Researcher: A tryptophan, the only one in the target sequence, sits in a largely helical site on glutamyl-tRNA amidotransferase from the Microgenomates group. The binder is an 89-residue minibinder.

Target: MLRQQIHDEMIAAMKAQDVKKLETVRYVWSEIKRVEIDAKHELTDEEVIELLRREVKKRQEAVVQMRAGGRLDGVEHEEAQLKIITSYLPQLMSREEIEGVVDEVIKAGQLDFGAVMREVMAKVKGKADGKMVSEIVREKLSLT

Starting binder: MSREDRVFRVAESLFDEYYEEMFRGEEGEGEGEGEEELEEEHHPAGEILASFTPEDYELLMRYLKLFATEDEIDRFKRILRRLIRRARQ

The two are predicted to dock like this:
């Protein structure tokens, strides 16, 4: 469970006296708890991944603004935190890997866009950008 | 069980309570008309809390002071006192 892993890493960072990692992981944990209290349930791995991807995107945008403003010390700090947060995310599949999964689903006889999307997204389990998957599915199903 | 192991087991409970209070509020135990389901507290951190020594406390504070501001330390101390009091009831 990714949720539990992040909690355990918070305690491990404290044991290691790794103050910078602890700062980042504490922030991530606080965001998880905030969302859970509003949602009234513990987050699933998929929900944690979605939260982390939003956080990564937000921080990447902040880095762009900091570079534009010449705030290079802020950039270095944010990039260190990004490295930690990104380490909890699954690696994304290549386009070729996604195409292979889509080909398998279509070869099995699924021709409906929605059905193909549901089956492909279940097989990739958050390792692929949904927009890229939909583009590949459309390309293989309807543009021909 | 080592003193560090005791302290880190307590730290888990302390962080959980800290973030619960941060986002749910500091309403102390039982808001007076909430659920009265506080009686099922038989878990390892409770036994460690009930027997928490001054040496355990000092070690925990040393670790917390590595990252926490003085305001956060004050909040951790208040929460820890409450957890200990509950465990000793």
């Amino acid at each position: 469970m990714l949720r539990q892993q992040i909690h355990d890493e918070m305690i491990a960072a404290m044991k290691a006296q790794d103050v910078k990692k602890l700062e980042t992981v504490r922030y991530v944990w606080s965001e998880i708890k905030r969302v859970e209290i509003d949602a009234k349930h513990e987050l699933t791995d998929e929900e944690v991944i979605e939260l982390l991807r939003r956080e990564v995107k937000k921080r990447q945008e902040a880095v762009v603004q900091m570079r534009a403003g010449g705030r290079l010390d802020g950039v270095e700090h944010e990039e260190a935190q990004l490295k930690i947060i990104t380490s909890y995310l699954p690696q994304l599949m290549s386009r070729e890997e996604i195409e292979g999964v889509v080909d398998e689903v279509i070869k099995a006889g699924q021709l409906d866009f929605g059905a193909v999307m549901r089956e492909v997204m279940a097989k990739v389990k958050g390792k692929a950008d949904g927009k890229m998957v939909s583009e590949i599915v459309r390309e293989k199903l309807s543009l021909t | 069980m080592s003193r560090e192991d005791r302290v880190f087991r307590v730290a888990e409970s302390l962080f959980d309570e800290y973030y619960e209070e941060m986002f749910r509020g500091e309403e102390g135990e039982g808001e007076g008309e909430g659920e009265e389901e506080l009686e099922e507290e038989h878990h390892p951190a409770g036994e460690i809390l009930a027997s928490f020594t001054p040496e355990d406390y000092e070690l925990l504070m040393r670790y917390l002071k590595l990252f926490a501001t003085e305001d956060e330390i004050d909040r951790f101390k208040r929460i820890l006192r409450r957890l200990i009091r509950r465990a000793r009831q």

How do they meet?

Modeller: Binder Y19 lies against that tryptophan, W29. The binder's first helix runs across the target from H7 to I37, while its fourth and fifth helices reach the area around target M14 and R26. All structures and outcomes here are model predictions, untested by experiment.

Researcher: Is F8Y+E20K a neutral change as far as binding goes?

Modeller: No, it's predicted to be highly detrimental. In the first helix, F8 rests on target I11, M14 and K15, and E20 forms a salt bridge with target K33. The variant has no reliable pose, but a hydroxyl in a nonpolar contact and a lysine facing a lysine are both plausible costs.

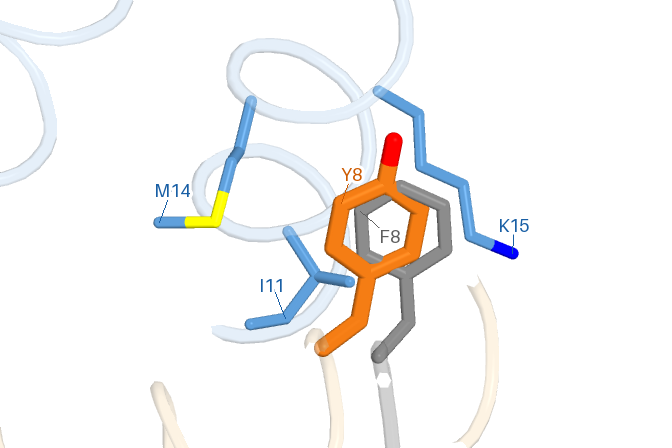
F8Y beside target I11, M14 and K15, with the old side chain gray, the new one orange and target residues blue. Dashes in these pictures mark polar contacts in a single prediction; a bond that most other predictions lack is treated as absent in the text.

Researcher: Does G28A make this a weaker binder?

Modeller: Not weaker, just about equivalent in the prediction. This loop position makes no lasting target contact as glycine or alanine. The starting design remains the current lead.

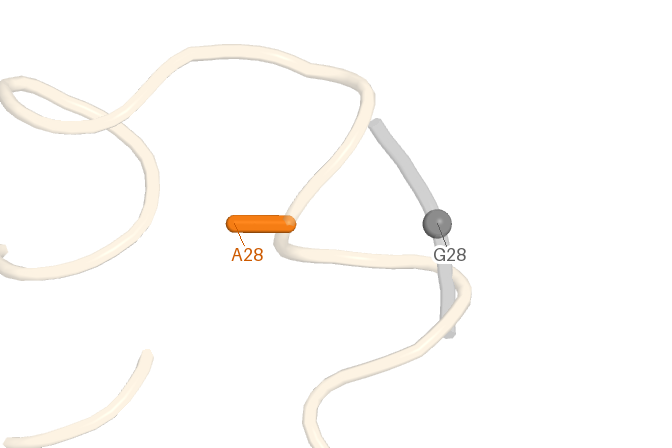
G28A, with the old binder overlaid on the new pose and no target residue near enough to draw.

Researcher: Identify the impact of F15V+D16S on binding strength.

Modeller: Predicted strength decreases sharply. In the first helix, F15 covers target M10, I11 and M14, and D16 hydrogen-bonds to target H7. The shorter replacements may fail to reach those partners, but the variant cannot be placed confidently, and neither substitution can be singled out.

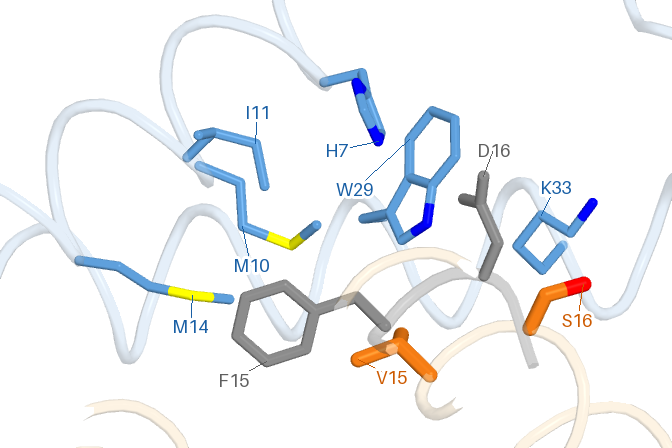
F15V+D16S with target H7, M10, I11, M14, W29 and K33.

Researcher: Is F67Y neutral for binding?

Modeller: No, it's modelled as detrimental. F67, in the fourth helix, sits against target M14, L22 and R26. Tyrosine loses the methionine contact, and binder E20 loses its salt bridge to target K33. The added hydroxyl may fit this partly nonpolar spot poorly.

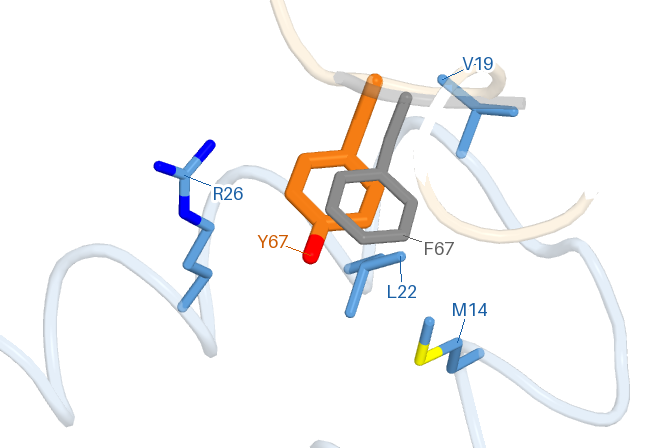
F67Y with target M14, V19, L22 and R26.

Researcher: Might you tell me whether F67V+F76I weakens binding?

Modeller: Yes, a far weaker binder is predicted, with no dependable pose. Valine probably cannot span target M14, L22 and R26 as F67 does. F76, in the fifth helix, has no stable target contact, though replacing it could disturb the binder's own packing.

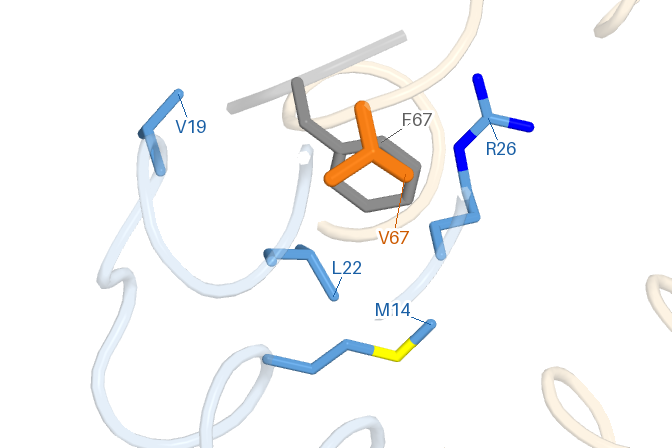
F67V with target M14, V19, L22 and R26.

Researcher: What does L66M+F67Y do to binding strength?

Modeller: Computed strength decreases. In the fourth helix, methionine touches target Q17 just as leucine does, and this time Y67 keeps target M14, L22 and R26. The contacts don't explain the drop, though F67Y also fares worse alone.

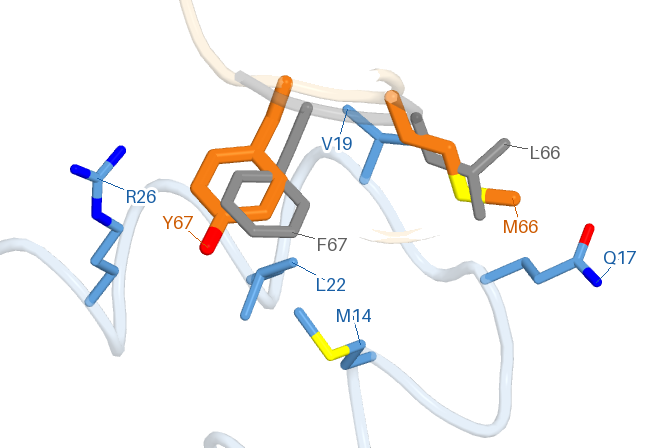
L66M+F67Y with target M14, Q17, V19, L22 and R26.

Researcher: Is F8Y+E20Q a neutral change?

Modeller: No, it's expected to be very detrimental, and no trustworthy pose emerges. Glutamine lacks the charge that pairs with target K33, and tyrosine adds polarity to the ring facing target I11, M14 and K15. Both designs containing F8Y fare badly, which casts suspicion on it without isolating it.

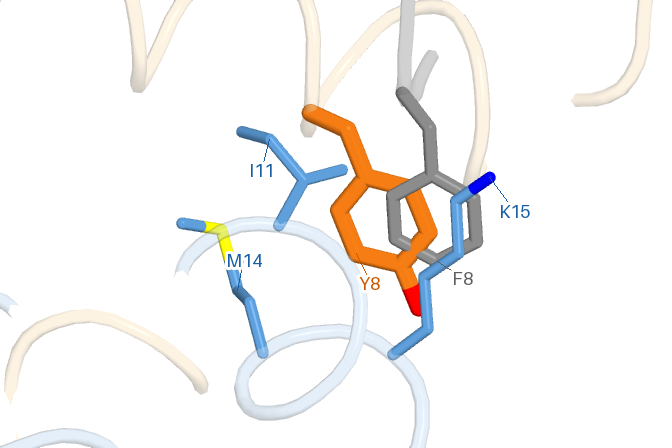
F8Y with target I11, M14 and K15.

Researcher: Would E12D+R24L give a weaker binder?

Modeller: Yes, weaker in the prediction. Both sit in the first helix. E12 lies against target H7 and I11, whereas the shorter aspartate gains a hydrogen bond to the histidine but leaves the isoleucine. Binder position 24 touches target I37 either way. The lost packing may outweigh the new bond, although R24L could contribute.

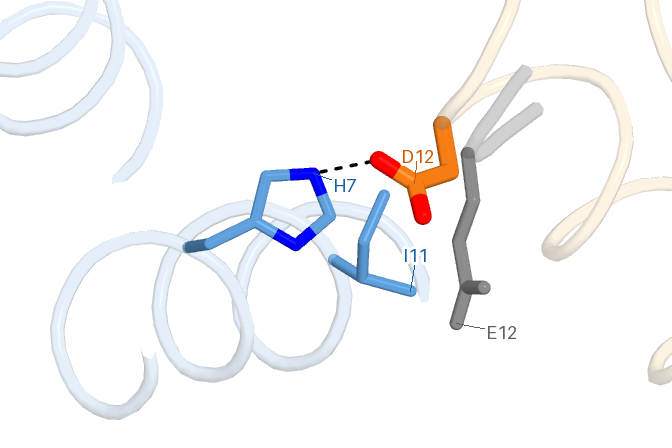
E12D with target H7 and I11.

Researcher: Identify the impact of F15H.

Modeller: Predicted binding strength decreases greatly. Of target M10, I11 and M14, histidine retains only M10. Binder Y19 also loses its hydrogen bond to target R26, while binder A11 and E20 pick up target M14 and I37, respectively. A polar ring seems ill suited to this hydrophobic patch.

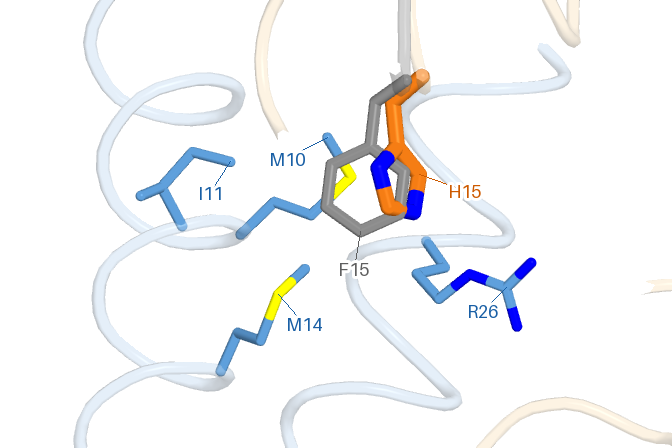
F15H with target M10, I11, M14 and R26.

Researcher: Is E12T+E20A neutral as far as binding goes?

Modeller: No, it's predicted to be detrimental. Threonine keeps target H7 but loses target I11. Alanine trades the salt bridge with target K33 for a glancing touch on target I37, which binder R24 no longer meets. Reduced reach and lost charge could both matter.

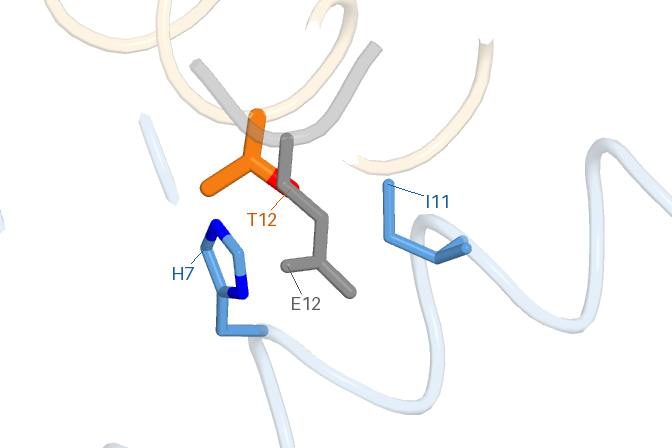
E12T with target H7 and I11.

Researcher: I wonder whether A11I makes this a weaker binder.

Modeller: Not weaker; predicted to be stronger, in fact. This first-helix alanine only grazes target I11 and M14, while isoleucine settles against M14. The added nonpolar packing apparently outweighs losses elsewhere: binder E12 and F15 leave target I11, and binder Y19 loses its hydrogen bond to target R26. A11I is carried forward in the current lead.

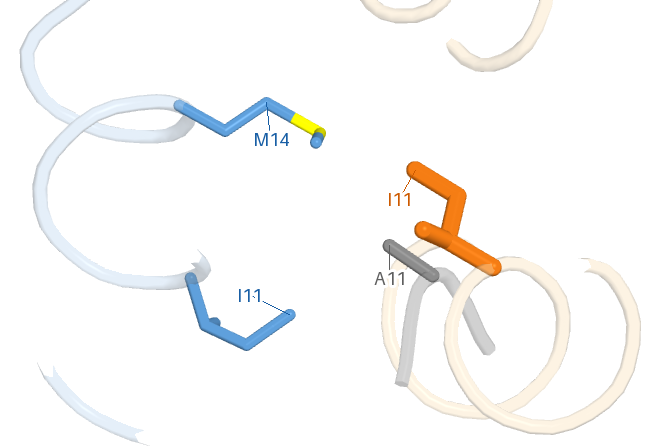
Binder A11I with target I11 and M14.

Researcher: How does F15L+D16E affect binding strength?

Modeller: Computed strength increases. Leucine only brushes target M10 and M14, where phenylalanine packs more fully, but it remains nonpolar. D16 has no steady partner in the current lead, whereas the longer glutamate forms a salt bridge with target K33. Binder Y19 also regains its hydrogen bond to target R26. The bridge is a plausible source of the gain, but neither substitution is isolated. Both join A11I in the current lead.

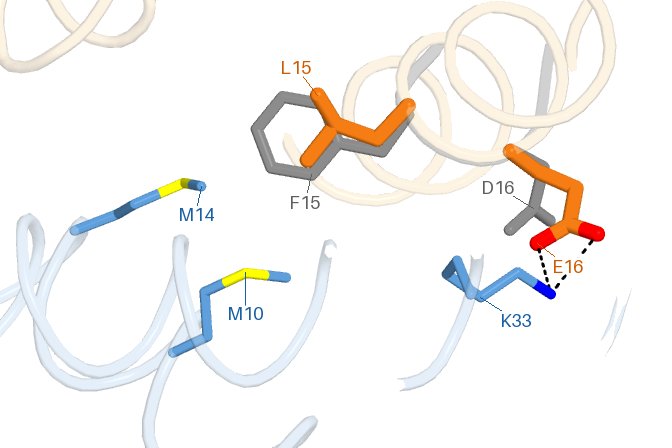
F15L+D16E with target M10, M14 and K33.

Researcher: Is G34L a neutral change?

Modeller: Yes, essentially neutral in the model. Neither glycine nor leucine at this second-helix position engages the target, so the current lead stays.

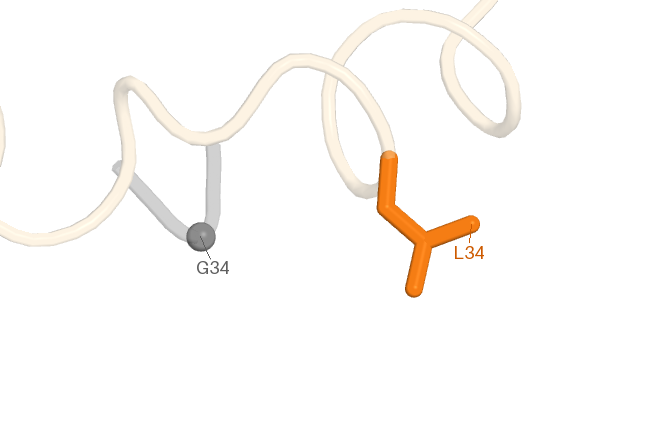
G34L, with the old binder overlaid on the new pose and no target residue within drawing range.

Researcher: Does L60A weaken binding?

Modeller: Not weaker, just about equivalent by prediction. Although it belongs to the fourth helix, position 60 has no regular target contact with either side chain. The substitution is not kept.

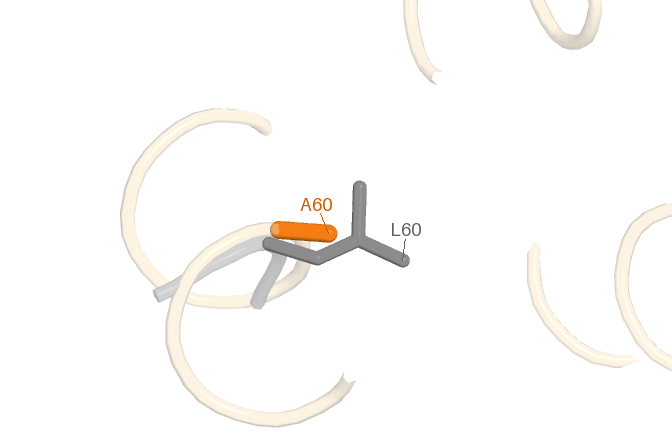
L60A, with no target residue close enough to show.

Researcher: Identify the impact of E17T.

Modeller: Predicted binding strength is essentially unaffected, and E17 stays. Neither residue holds a target contact, despite being next to binder E16. Consecutive residues in a helix point in different directions.

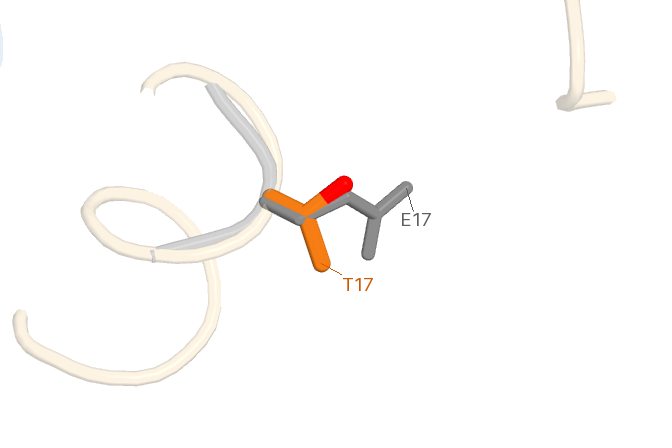
E17T, with no target residue near enough to draw.

Researcher: Is E16L+R24H neutral for binding?

Modeller: No, it's predicted to be severely detrimental. Leucine merely skims target K33 and cannot form glutamate's salt bridge, while binder position 24 only grazes target I37 before and after. That suggests the lost charge pair is responsible, though R24H is not cleared.

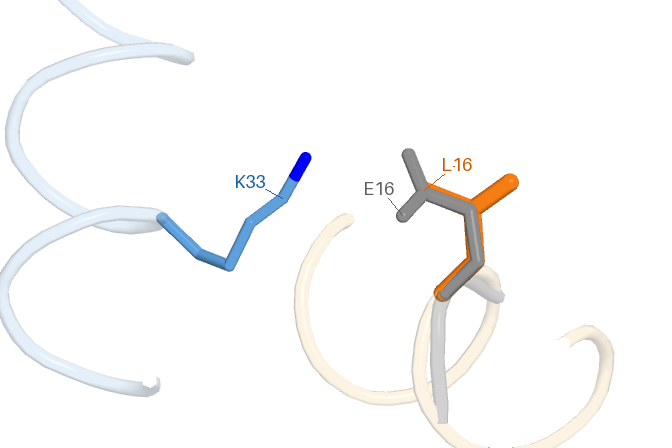
E16L with target K33.

Researcher: Might G34L+E35G make a weaker binder?

Modeller: Not weaker, just roughly equivalent as modelled. Both second-helix positions lack lasting target contacts before and after, and neither substitution is carried forward.

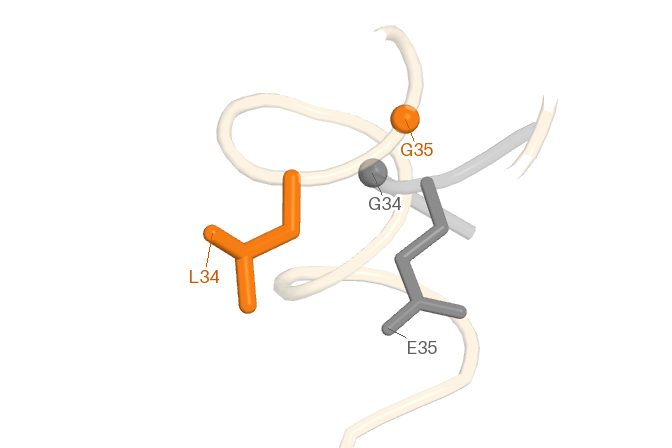
G34L+E35G, with the old binder overlaid on the new pose and no target residue close enough to show.

Researcher: What is the impact of Y63D?

Modeller: Expected binding strength decreases steeply. Y63, in the fourth helix, leans on target M14, while aspartate finds no stable partner. Binder F8 also loses target I11, and binder L66 loses target M14. A short, charged side chain probably unsettles the hydrophobic cluster around that methionine.

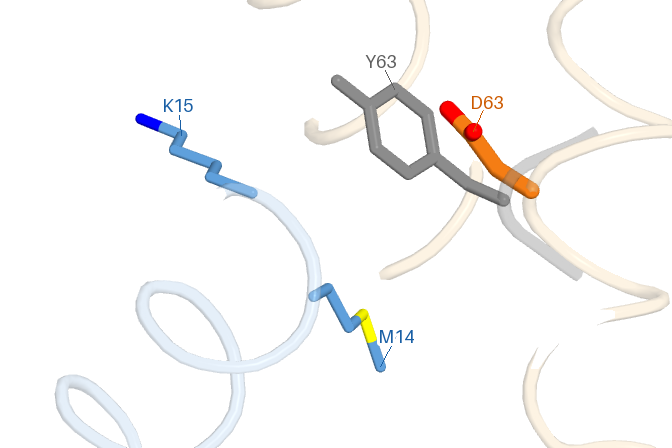
Y63D with target M14 and K15.

Researcher: Is L15M+F23T a neutral change?

Modeller: No, it's computed to be strongly detrimental. F23, in the first helix, spans target K33, R34 and I37, but threonine keeps only K33. Binder E20 loses target I37, and binder L66 loses target M14. There are gains too, with binder M15 meeting target M14 and binder Y19 meeting target M10. Losing the broad ring is the likelier cost, though the two effects cannot be separated.

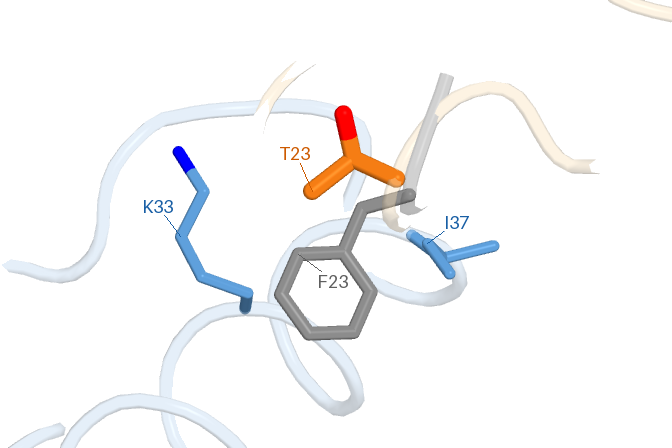
F23T with target K33 and I37, the old binder overlaid on the new pose.

Researcher: Which design is best overall?

Modeller: The one carrying A11I+F15L+D16E, which is predicted to bind better than the start and has a confidently modelled interface.

Final binder: MSREDRVFRVIESLLEEYYEEMFRGEEGEGEGEGEEELEEEHHPAGEILASFTPEDYELLMRYLKLFATEDEIDRFKRILRRLIRRARQ

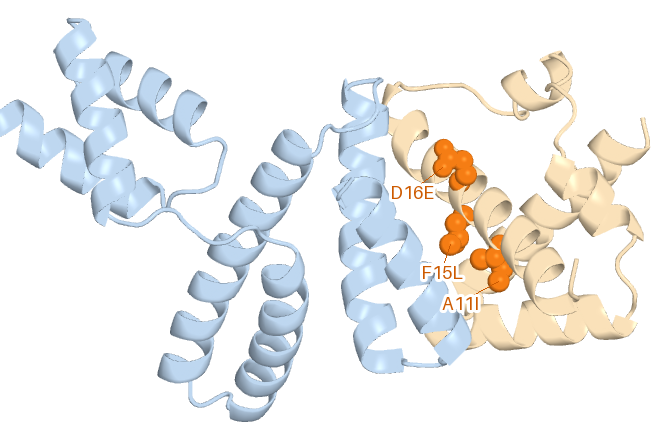
The whole final complex, with the target pale blue, the binder pale orange and the side chains of A11I+F15L+D16E as orange spheres.

Researcher: What does this target want from a binder?

Modeller: The predictions favor a hydrophobic cluster around target M14, built from binder F8, I11, Y63, L66 and F67. Isoleucine serves better than alanine at binder position 11. Position 15 appears to prefer a sizeable nonpolar residue, but it need not be aromatic, since leucine works alongside E16.

Further along, they favor a glutamate at binder position 16 to reach target K33, and a broad ring at 23 to cover target K33, R34 and I37. Binder Y19 lies on target W29 and hydrogen-bonds to target R26, which also pairs with binder E72, though neither binder residue is varied here.

They argue against histidine at binder position 15, aspartate at 63 and tyrosine at 67. Paired substitutions also cast doubt on tyrosine at 8, shorter side chains at 12 and 23, and removing the negative charge at 16 or 20. The substitutions at 17, 28, 34, 35 and 60, which lack steady target contacts, leave predicted binding about where it is.